# Mutating a nanobody against a PIN domain protein

The target, a PIN domain-containing protein from Gammaproteobacteria: MIHFDTNALIALPHWARAGHPLVKRVVQGEAAAVCAAVWYEYLLGPLADGESELAHAFLSGRVEPMLEEDAVLGAELFNAAGRRRTLRTDALIAAAAIRAGADFVTLNVTDFQPFVVHGLRLVPASLA

The starting nanobody: QVQLVETGGGLVQAGGSLRLSCAASGRAHGLLLMAWFRQAPGTEREFVALIYIDGDTDYADSVKGRFVISRDNDKNMAYLQMNSLKSEDTAIYYCGADVSSSGGTGREEEDYAYWGQGTQVTVSS

Modelled complex:
Amino acid sequence: MIHFDTNALIALPHWARAGHPLVKRVVQGEAAAVCAAVWYEYLLGPLADGESELAHAFLSGRVEPMLEEDAVLGAELFNAAGRRRTLRTDALIAAAAIRAGADFVTLNVTDFQPFVVHGLRLVPASLA
Amino acid sequence: QVQLVETGGGLVQAGGSLRLSCAASGRAHGLLLMAWFRQAPGTEREFVALIYIDGDTDYADSVKGRFVISRDNDKNMAYLQMNSLKSEDTAIYYCGADVSSSGGTGREEEDYAYWGQGTQVTVSS
Repeated sequence: MIHFDTNALIALPHWARAGHPLVKRVVQGEAAAVCAAVWYEYLLGPLADGESELAHAFLSGRVEPMLEEDAVLGAELFNAAGRRRTLRTDALIAAAAIRAGADFVTLNVTDFQPFVVHGLRLVPASLA
Repeated sequence: QVQLVETGGGLVQAGGSLRLSCAASGRAHGLLLMAWFRQAPGTEREFVALIYIDGDTDYADSVKGRFVISRDNDKNMAYLQMNSLKSEDTAIYYCGADVSSSGGTGREEEDYAYWGQGTQVTVSS
């Protein structure tokens, strides 16, 4: 299971054309998903025509709901990481990825690094 | 709508350095790629450099090794560090941006949906 952050989801078409290893894993049958918070951020756009439909198809429609337990863990992650305002949404996204037991891919590794000690599995955008 | 504003242009002596900035505003979240093009009088706008959201870059041969493009995704900024400037680098420099997930190489003017108004760079000998 791979969970994508918003910026990684935006990069996906570029990665697909480049033959990125994470795209190959999904094409070979590994499940790909986002949480609803990521999907919301992605849909804010701007997006080219048809782009959200292609992303949704790549995910096989796996937009995971946000749950009460994501709010609980997300608040704990946020408070443990120093309560930086820029981490509010990132902590929720990380909580959903931890609940899924997913490999989490983001272009913003520095902001998600504090969550690794709490169970977030970061994978680098460059796996080759 | 995305709006792009270039800053940092000016007069500089040959061999000198200059750093251009491009600020994206409005609904600028997640611009897939940003680029610099330039246009000297009597010429068409030519590709200088591009950078994707993941930091992947490409350069025109004429600037390779002298110019460095970078971006700050949190601030929606792109930068062009121009070193070892030559008189032939004199031009209006334009920032372009694209949200498109498909299409060309990013080296063509038509690959970009949004453009700034440009900033003048003049290299004196």

The target's site combines a helical surface, including Ile10, Ala11, His14, Trp15 and Arg17, with a loop running from Gly45 to Ala48. The nanobody approaches it with its three variable loops, CDR1, CDR2 and CDR3. Numbering is sequential along each chain and follows no antibody scheme.

All structures and binding effects here come from computation, not experiment. Each variant is built on the running best, initially the starting nanobody, and compared with it.

## Tyrosine 52 to asparagine, serine 102 to glutamate

Q: What happens when CDR2 loses a ring and CDR3 gains an acid?

A: The variant is a far poorer predicted binder. Tyr52 had rested against the target's His14, while Ser102 only grazed Arg17. No reliable complex emerges, so the new contacts are unknown, though asparagine probably cannot replace the ring's broad surface.

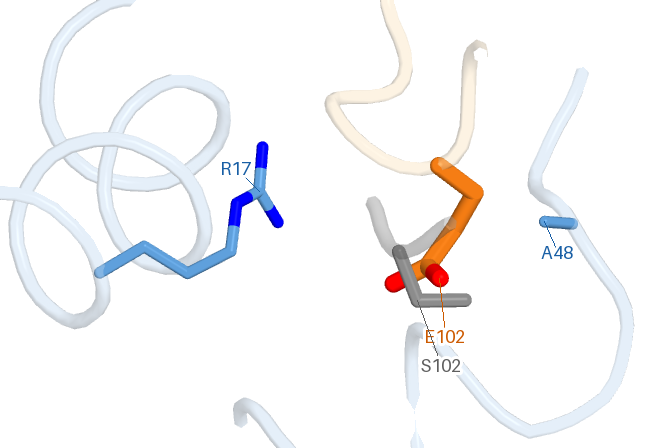
Serine 102 to glutamate beside Arg17 and Ala48, with the old side chain gray, the new one orange and target residues blue. Throughout, dashed lines are the polar contacts of just the one model drawn; the text follows the consensus of the predictions, so the two can differ.

## Leucine 32 to threonine

Q: How does a smaller, more polar residue fare here in CDR1?

A: It ranks lower. Leu32 had lain against the target's Ile10, and with threonine the nanobody's placement becomes uncertain. This lone mutation suggests that the patch favors a longer hydrophobic side chain.

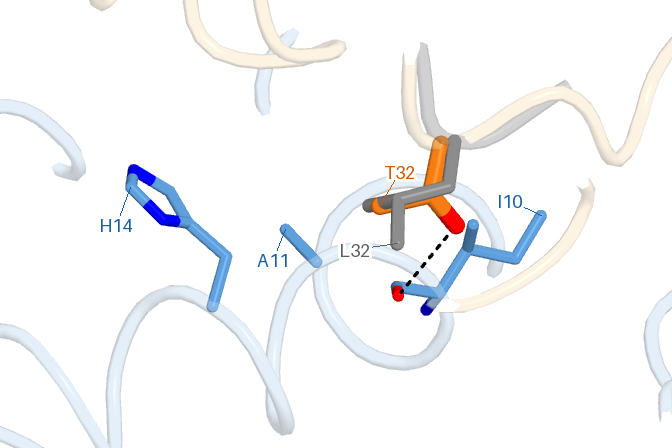
Leucine 32 to threonine, with the target's Ile10, Ala11 and His14.

## Tyrosine 52 to valine, aspartate 56 to arginine, serine 100 to glycine

Q: What follows from mutating CDR2 twice and CDR3 once?

A: Predicted binding is greatly impaired, with no dependable model of the complex. Tyr52 and Asp56 had both engaged the target's His14, by packing and hydrogen bonding respectively, whereas Ser100 only brushed Ala48 and Glu51. Disturbing both partners of His14 is a plausible cause.

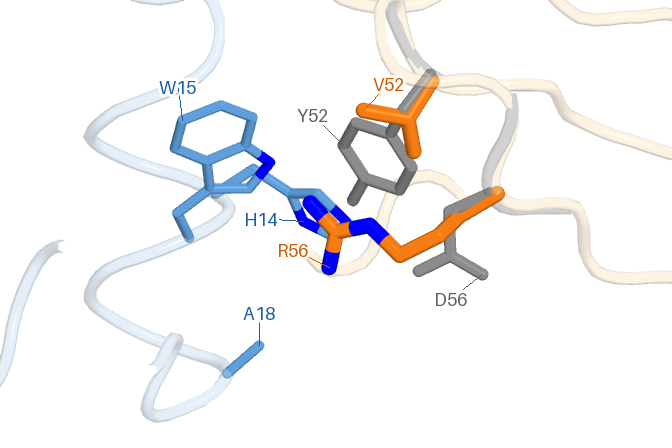
Aspartate 56 to arginine and tyrosine 52 to valine, laid onto the earlier pose near the target's His14, Trp15 and Ala18.

## Arginine 27 to isoleucine

Q: What does swapping a charge for a hydrocarbon do in CDR1?

A: It is predicted to improve binding, and becomes the running best. Arg27 hardly met the target's Gly45 and Pro46, but Ile27 settles against Pro46, whose ring suits a nonpolar partner. Its neighbors engage too: Ala28 contacts the target's Leu44 and forms a backbone hydrogen bond with Gly45, while His29 reaches Ile10. The benefit may come from seating the whole loop.

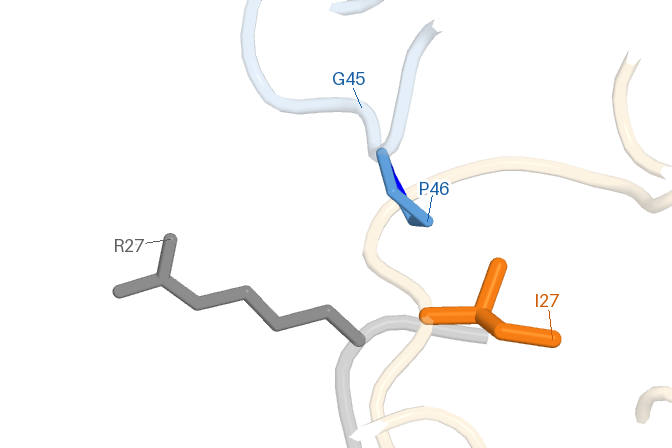
Arginine 27 to isoleucine, beside the target's Gly45 and Pro46.

## Serine 101 to asparagine, glycine 106 to aspartate

Q: How do these two CDR3 mutations fare together?

A: The variant ranks higher, and both are carried forward. Asn101 gives up serine's hydrogen bond to the target's Arg17. However, Asp106 forms a salt bridge with that arginine, where glycine had no lasting contact, and the backbone of Gly104 adds a hydrogen bond to it. The charge pairing probably outweighs the loss, though neither mutation is tested alone.

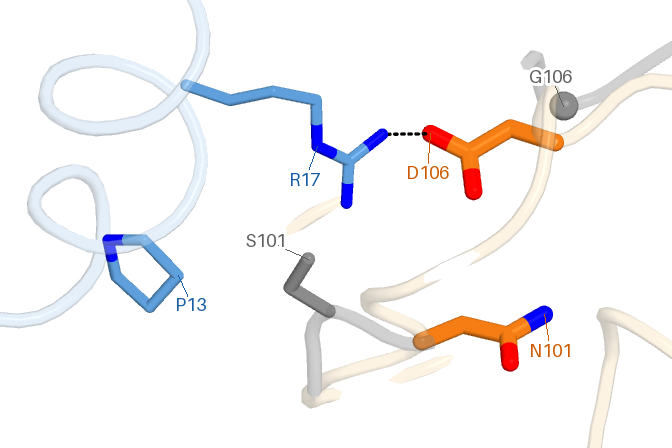
Serine 101 to asparagine and glycine 106 to aspartate, with the target's Pro13 and Arg17.

## Isoleucine 27 to aspartate, histidine 29 to methionine, serine 100 to asparagine

Q: What comes of two CDR1 mutations and one in CDR3?

A: This variant is predicted to bind much more weakly, and cannot be placed with confidence. His29 had nestled among the target's Ile10, Tyr42, Gly45 and Leu47, hydrogen bonding to the loop's backbone. Ile27 and Ser100 made only light contact in that model. Methionine lacks histidine's polar ring, a likely cost, and a charge beside the target's Pro46 may add to it.

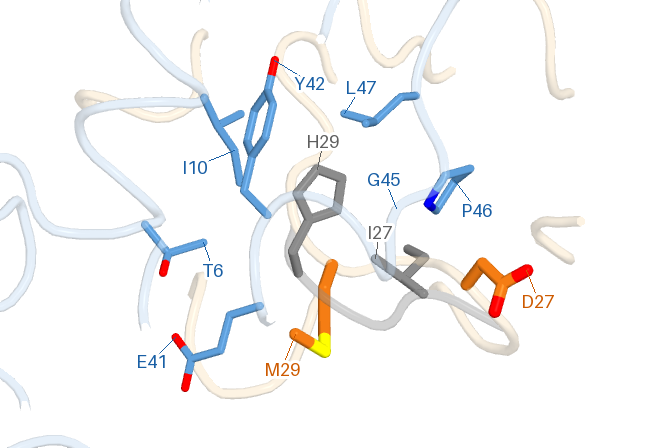
Histidine 29 to methionine and isoleucine 27 to aspartate, laid onto the earlier pose near the target's Ile10, Tyr42, Gly45 and Pro46.

## Tyrosine 52 to serine, valine 99 to isoleucine, glycine 104 to threonine

Q: What if one CDR2 side chain shrinks while two CDR3 residues grow?

A: The design ranks far lower. All three original residues had partners on the target: His14 for Tyr52, Pro46 through Ala48 for Val99, and Arg17 for the Gly104 backbone. Without a trustworthy structure, their contributions cannot be separated.

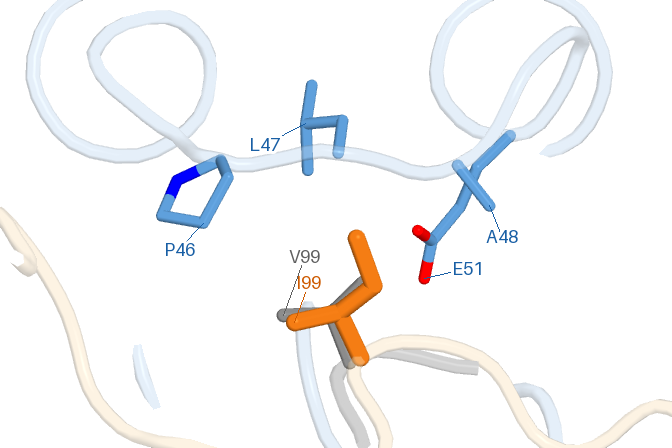
Valine 99 to isoleucine, near the target's Pro46, Leu47, Ala48 and Glu51.

## Leucine 32 to isoleucine, glycine 103 to valine, aspartate 106 to serine

Q: How does an isomer swap in CDR1 combine with two CDR3 mutations?

A: The result is a much poorer predicted binder. Ile32 keeps leucine's contact with the target's Ile10 but loses Ala11. Val103, like glycine, only skims Arg17, and Ser106 has nothing to replace the salt bridge. Both the lost charge and the altered branching could contribute.

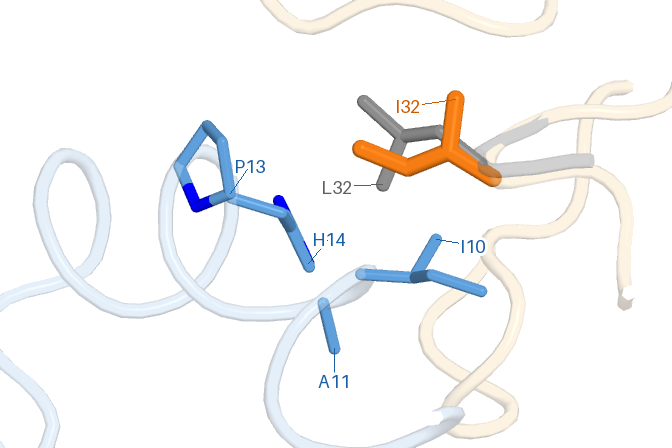
Leucine 32 to isoleucine, with the target's Ile10, Ala11, Pro13 and His14.

## Tyrosine 52 to asparagine, valine 99 to tyrosine, serine 102 to aspartate

Q: What happens when CDR2 gives up a ring and CDR3 takes on a ring and an acid?

A: Predicted binding falls sharply, and no convincing arrangement is found. The ring that met the target's His14 is gone, and Tyr99 may be too bulky where valine fitted against Pro46, Leu47 and Ala48. Every variant lacking an aromatic residue at 52 has fared this way, though always alongside other mutations.

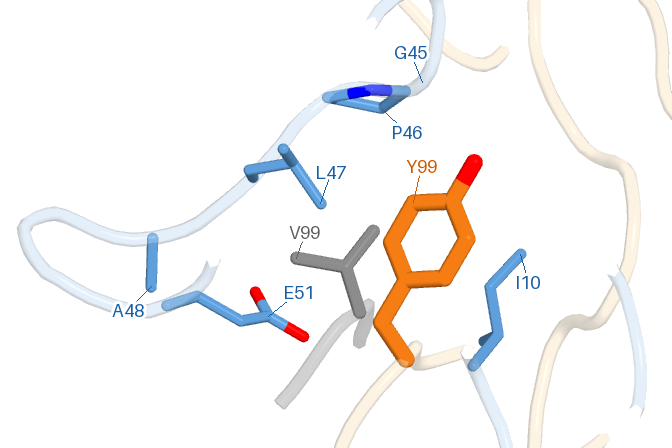
Valine 99 to tyrosine, near target residues including Pro46, Leu47 and Ala48.

## Tyrosine 52 to phenylalanine, aspartate 56 to threonine, valine 99 to proline

Q: What is the effect of removing a hydroxyl and a charge from CDR2 and adding proline to CDR3?

A: The variant is a better predicted binder and takes over as the running best. Phe52 still meets the target's His14, suggesting that the hydroxyl is dispensable. Thr56 preserves the hydrogen bond to His14 and adds packing. Pro99 keeps Leu47 and Ala48, loses Pro46, and may stiffen CDR3. Meanwhile the nanobody's His29 shifts from Ile10 and Gly45 toward Thr6 and Glu41. The credit belongs to the combination.

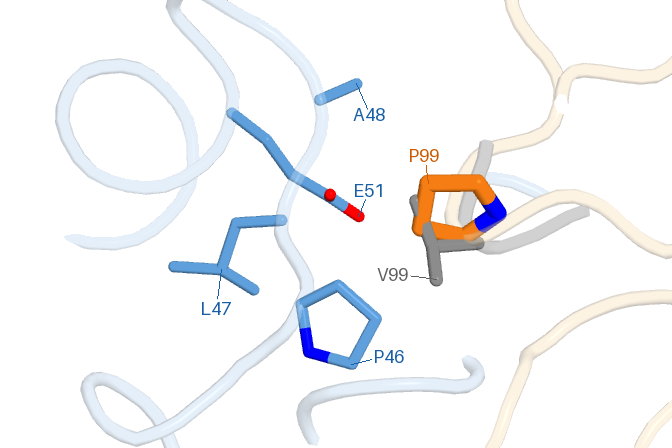
Valine 99 to proline, beside the target's Pro46, Leu47, Ala48 and Glu51.

## Alanine 28 to threonine, serine 102 to aspartate

Q: How does a branched CDR1 residue fare with an acid in CDR3?

A: The pair is predicted to impair binding. Thr28 loses alanine's backbone hydrogen bond to the target's Gly45 and only grazes Leu44, perhaps because its branch holds the backbones apart. Position 102 has no stable partner before or after, and Pro99 slides from the target's Ala48 to Pro46.

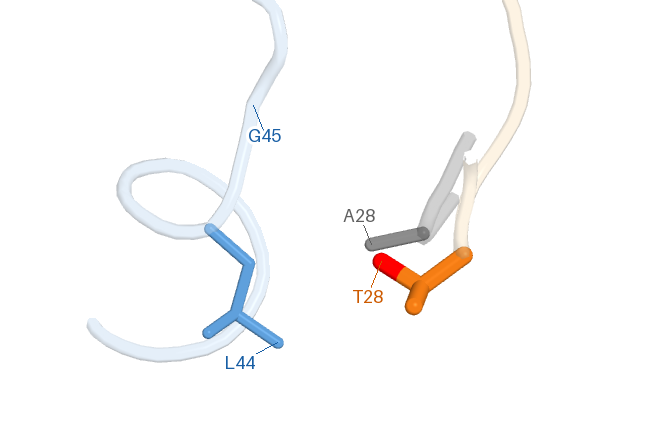
Alanine 28 to threonine, with the target's Leu44 and Gly45.

## Glycine 30 to isoleucine, isoleucine 53 to valine, proline 99 to serine

Q: What does one mutation in each CDR produce?

A: This variant ranks much lower. Val53 retains the target's Ala11 and Leu107 but misses Asn7 and Ile10, which the longer isoleucine reached. Ser99 exchanges Leu47 and Ala48 for Pro46, and Ile30 makes no more of Ile10 than glycine did. Thinner packing at 53 and 99 is a reasonable explanation.

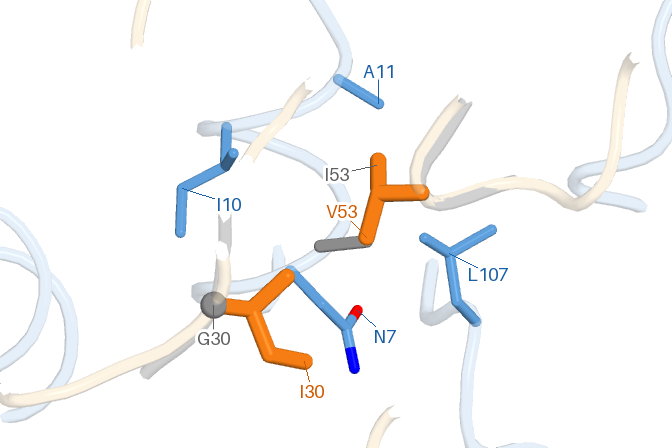
Isoleucine 53 to valine and glycine 30 to isoleucine, with the target's Asn7, Ile10, Ala11 and Leu107.

## Glycine 26 to phenylalanine, isoleucine 27 to tyrosine, serine 100 to histidine

Q: What do aromatic rings do at these CDR1 and CDR3 positions?

A: Together they make a poorer predicted binder. Phe26 gains packing against the target's Pro46, and His100 against Ala48 and Glu51. Yet Tyr27 loses isoleucine's hold on Pro46, and the nanobody's Ala28 loses both Leu44 and its hydrogen bond to Gly45. The new contacts apparently do not compensate for unseating CDR1.

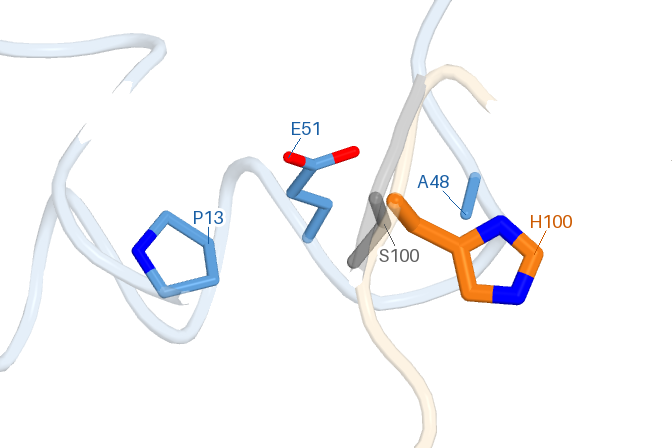
Serine 100 to histidine, near the target's Pro13, Ala48 and Glu51.

## Serine 102 to aspartate

Q: What does this CDR3 mutation do by itself?

A: It ranks lower. Neither side chain makes a persistent contact with the target. Farther away, the nanobody's His29 moves from Thr6 and Glu41 to Ile10 and Tyr42, but the contacts offer no clear explanation for the result.

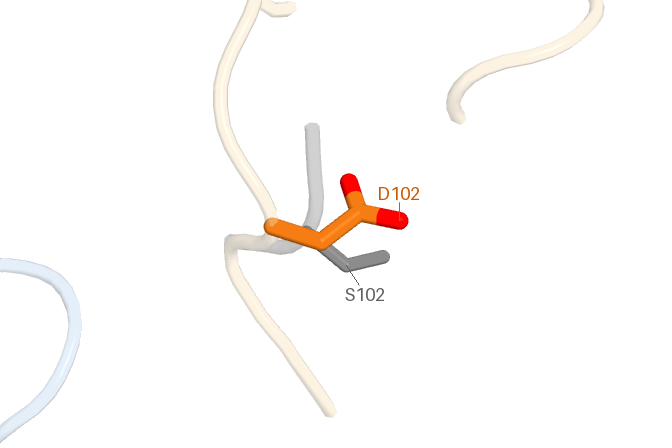
Serine 102 to aspartate, with no target residue close enough to draw.

## Alanine 28 to threonine, leucine 33 to isoleucine

Q: How do two beta-branched residues fare in CDR1?

A: The variant is predicted to bind more weakly. Thr28 stays against the target's Leu44 this time, but the backbone hydrogen bond to Gly45 again disappears. Position 33 has no steady partner either way. The repeated loss suggests that alanine's small size matters.

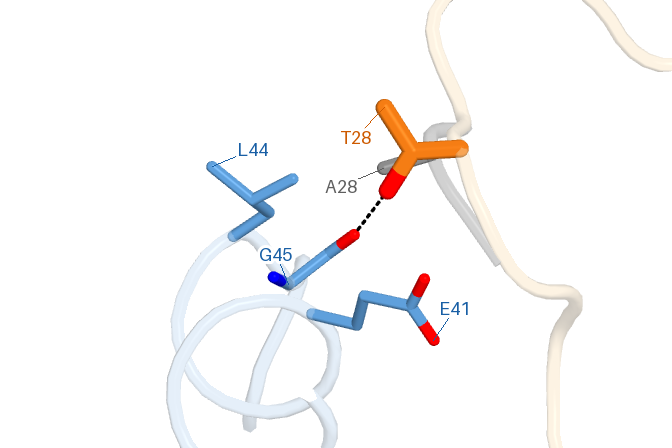
Alanine 28 to threonine, near the target's Glu41, Leu44 and Gly45.

## Leucine 31 to phenylalanine, phenylalanine 52 to tyrosine, asparagine 101 to serine

Q: What follows from adding a CDR1 ring and restoring two starting residues?

A: The variant is predicted to bind more tightly and becomes the running best. Phe31 takes over leucine's contact with the target's Pro46, and aromatic rings often pair well with proline. Tyr52 stays against His14. Ser101 trades asparagine's packing on Pro13 and Arg17 for a hydrogen bond to Arg17. The nanobody's His29 also leaves Glu41 for Ile10 and Tyr42. No mutation can be singled out.

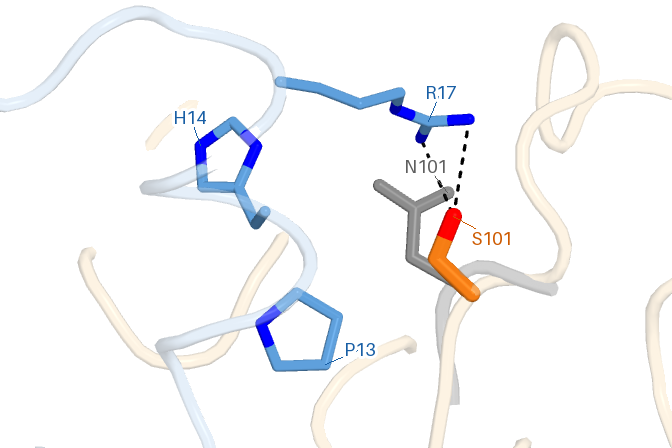
Asparagine 101 to serine, with the target's Pro13, His14 and Arg17.

## The resulting nanobody

This last variant is the best overall, ranking far above the start with a confidently modelled interface. It differs from the start by Ile27, Phe31, Thr56, Pro99 and Asp106.

Its sequence: QVQLVETGGGLVQAGGSLRLSCAASGIAHGFLLMAWFRQAPGTEREFVALIYIDGTTDYADSVKGRFVISRDNDKNMAYLQMNSLKSEDTAIYYCGADPSSSGGTDREEEDYAYWGQGTQVTVSS

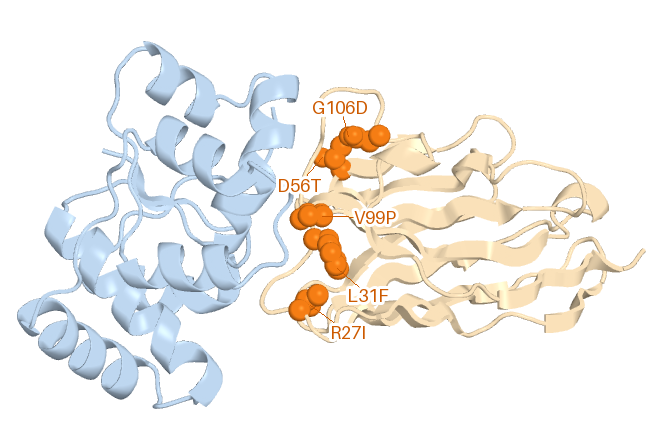
The whole final complex, with the target pale blue, the nanobody pale orange and side chains that differ from the start as orange spheres.

## What this target wants from a binder

Along the target's Leu44 to Ala48 stretch, the predictions favor a close, largely nonpolar fit: Ile27 and Phe31 against Pro46, a small Ala28 that permits backbone pairing with Gly45, His29 bonding to the target's backbone, and a compact residue such as Pro99.

On the helical surface, they favor Leu32 and Ile53 over Ile10 and Ala11. The target's His14 is best served by an aromatic ring at 52 and a hydrogen-bonding partner such as Thr56. The nanobody's Asp54, never varied, bonds to Trp15. The target's Arg17 is met by the charge of Asp106, the hydroxyl of Ser101 and the backbones of Gly103 and Gly104.

The predictions disfavor threonine at 32 and aspartate at 102, each tested alone. On evidence from combined mutations only, they also argue against removing the ring at 52 or the charge at 106, replacing His29, shortening Ile53, or adding bulk at 28 and 99.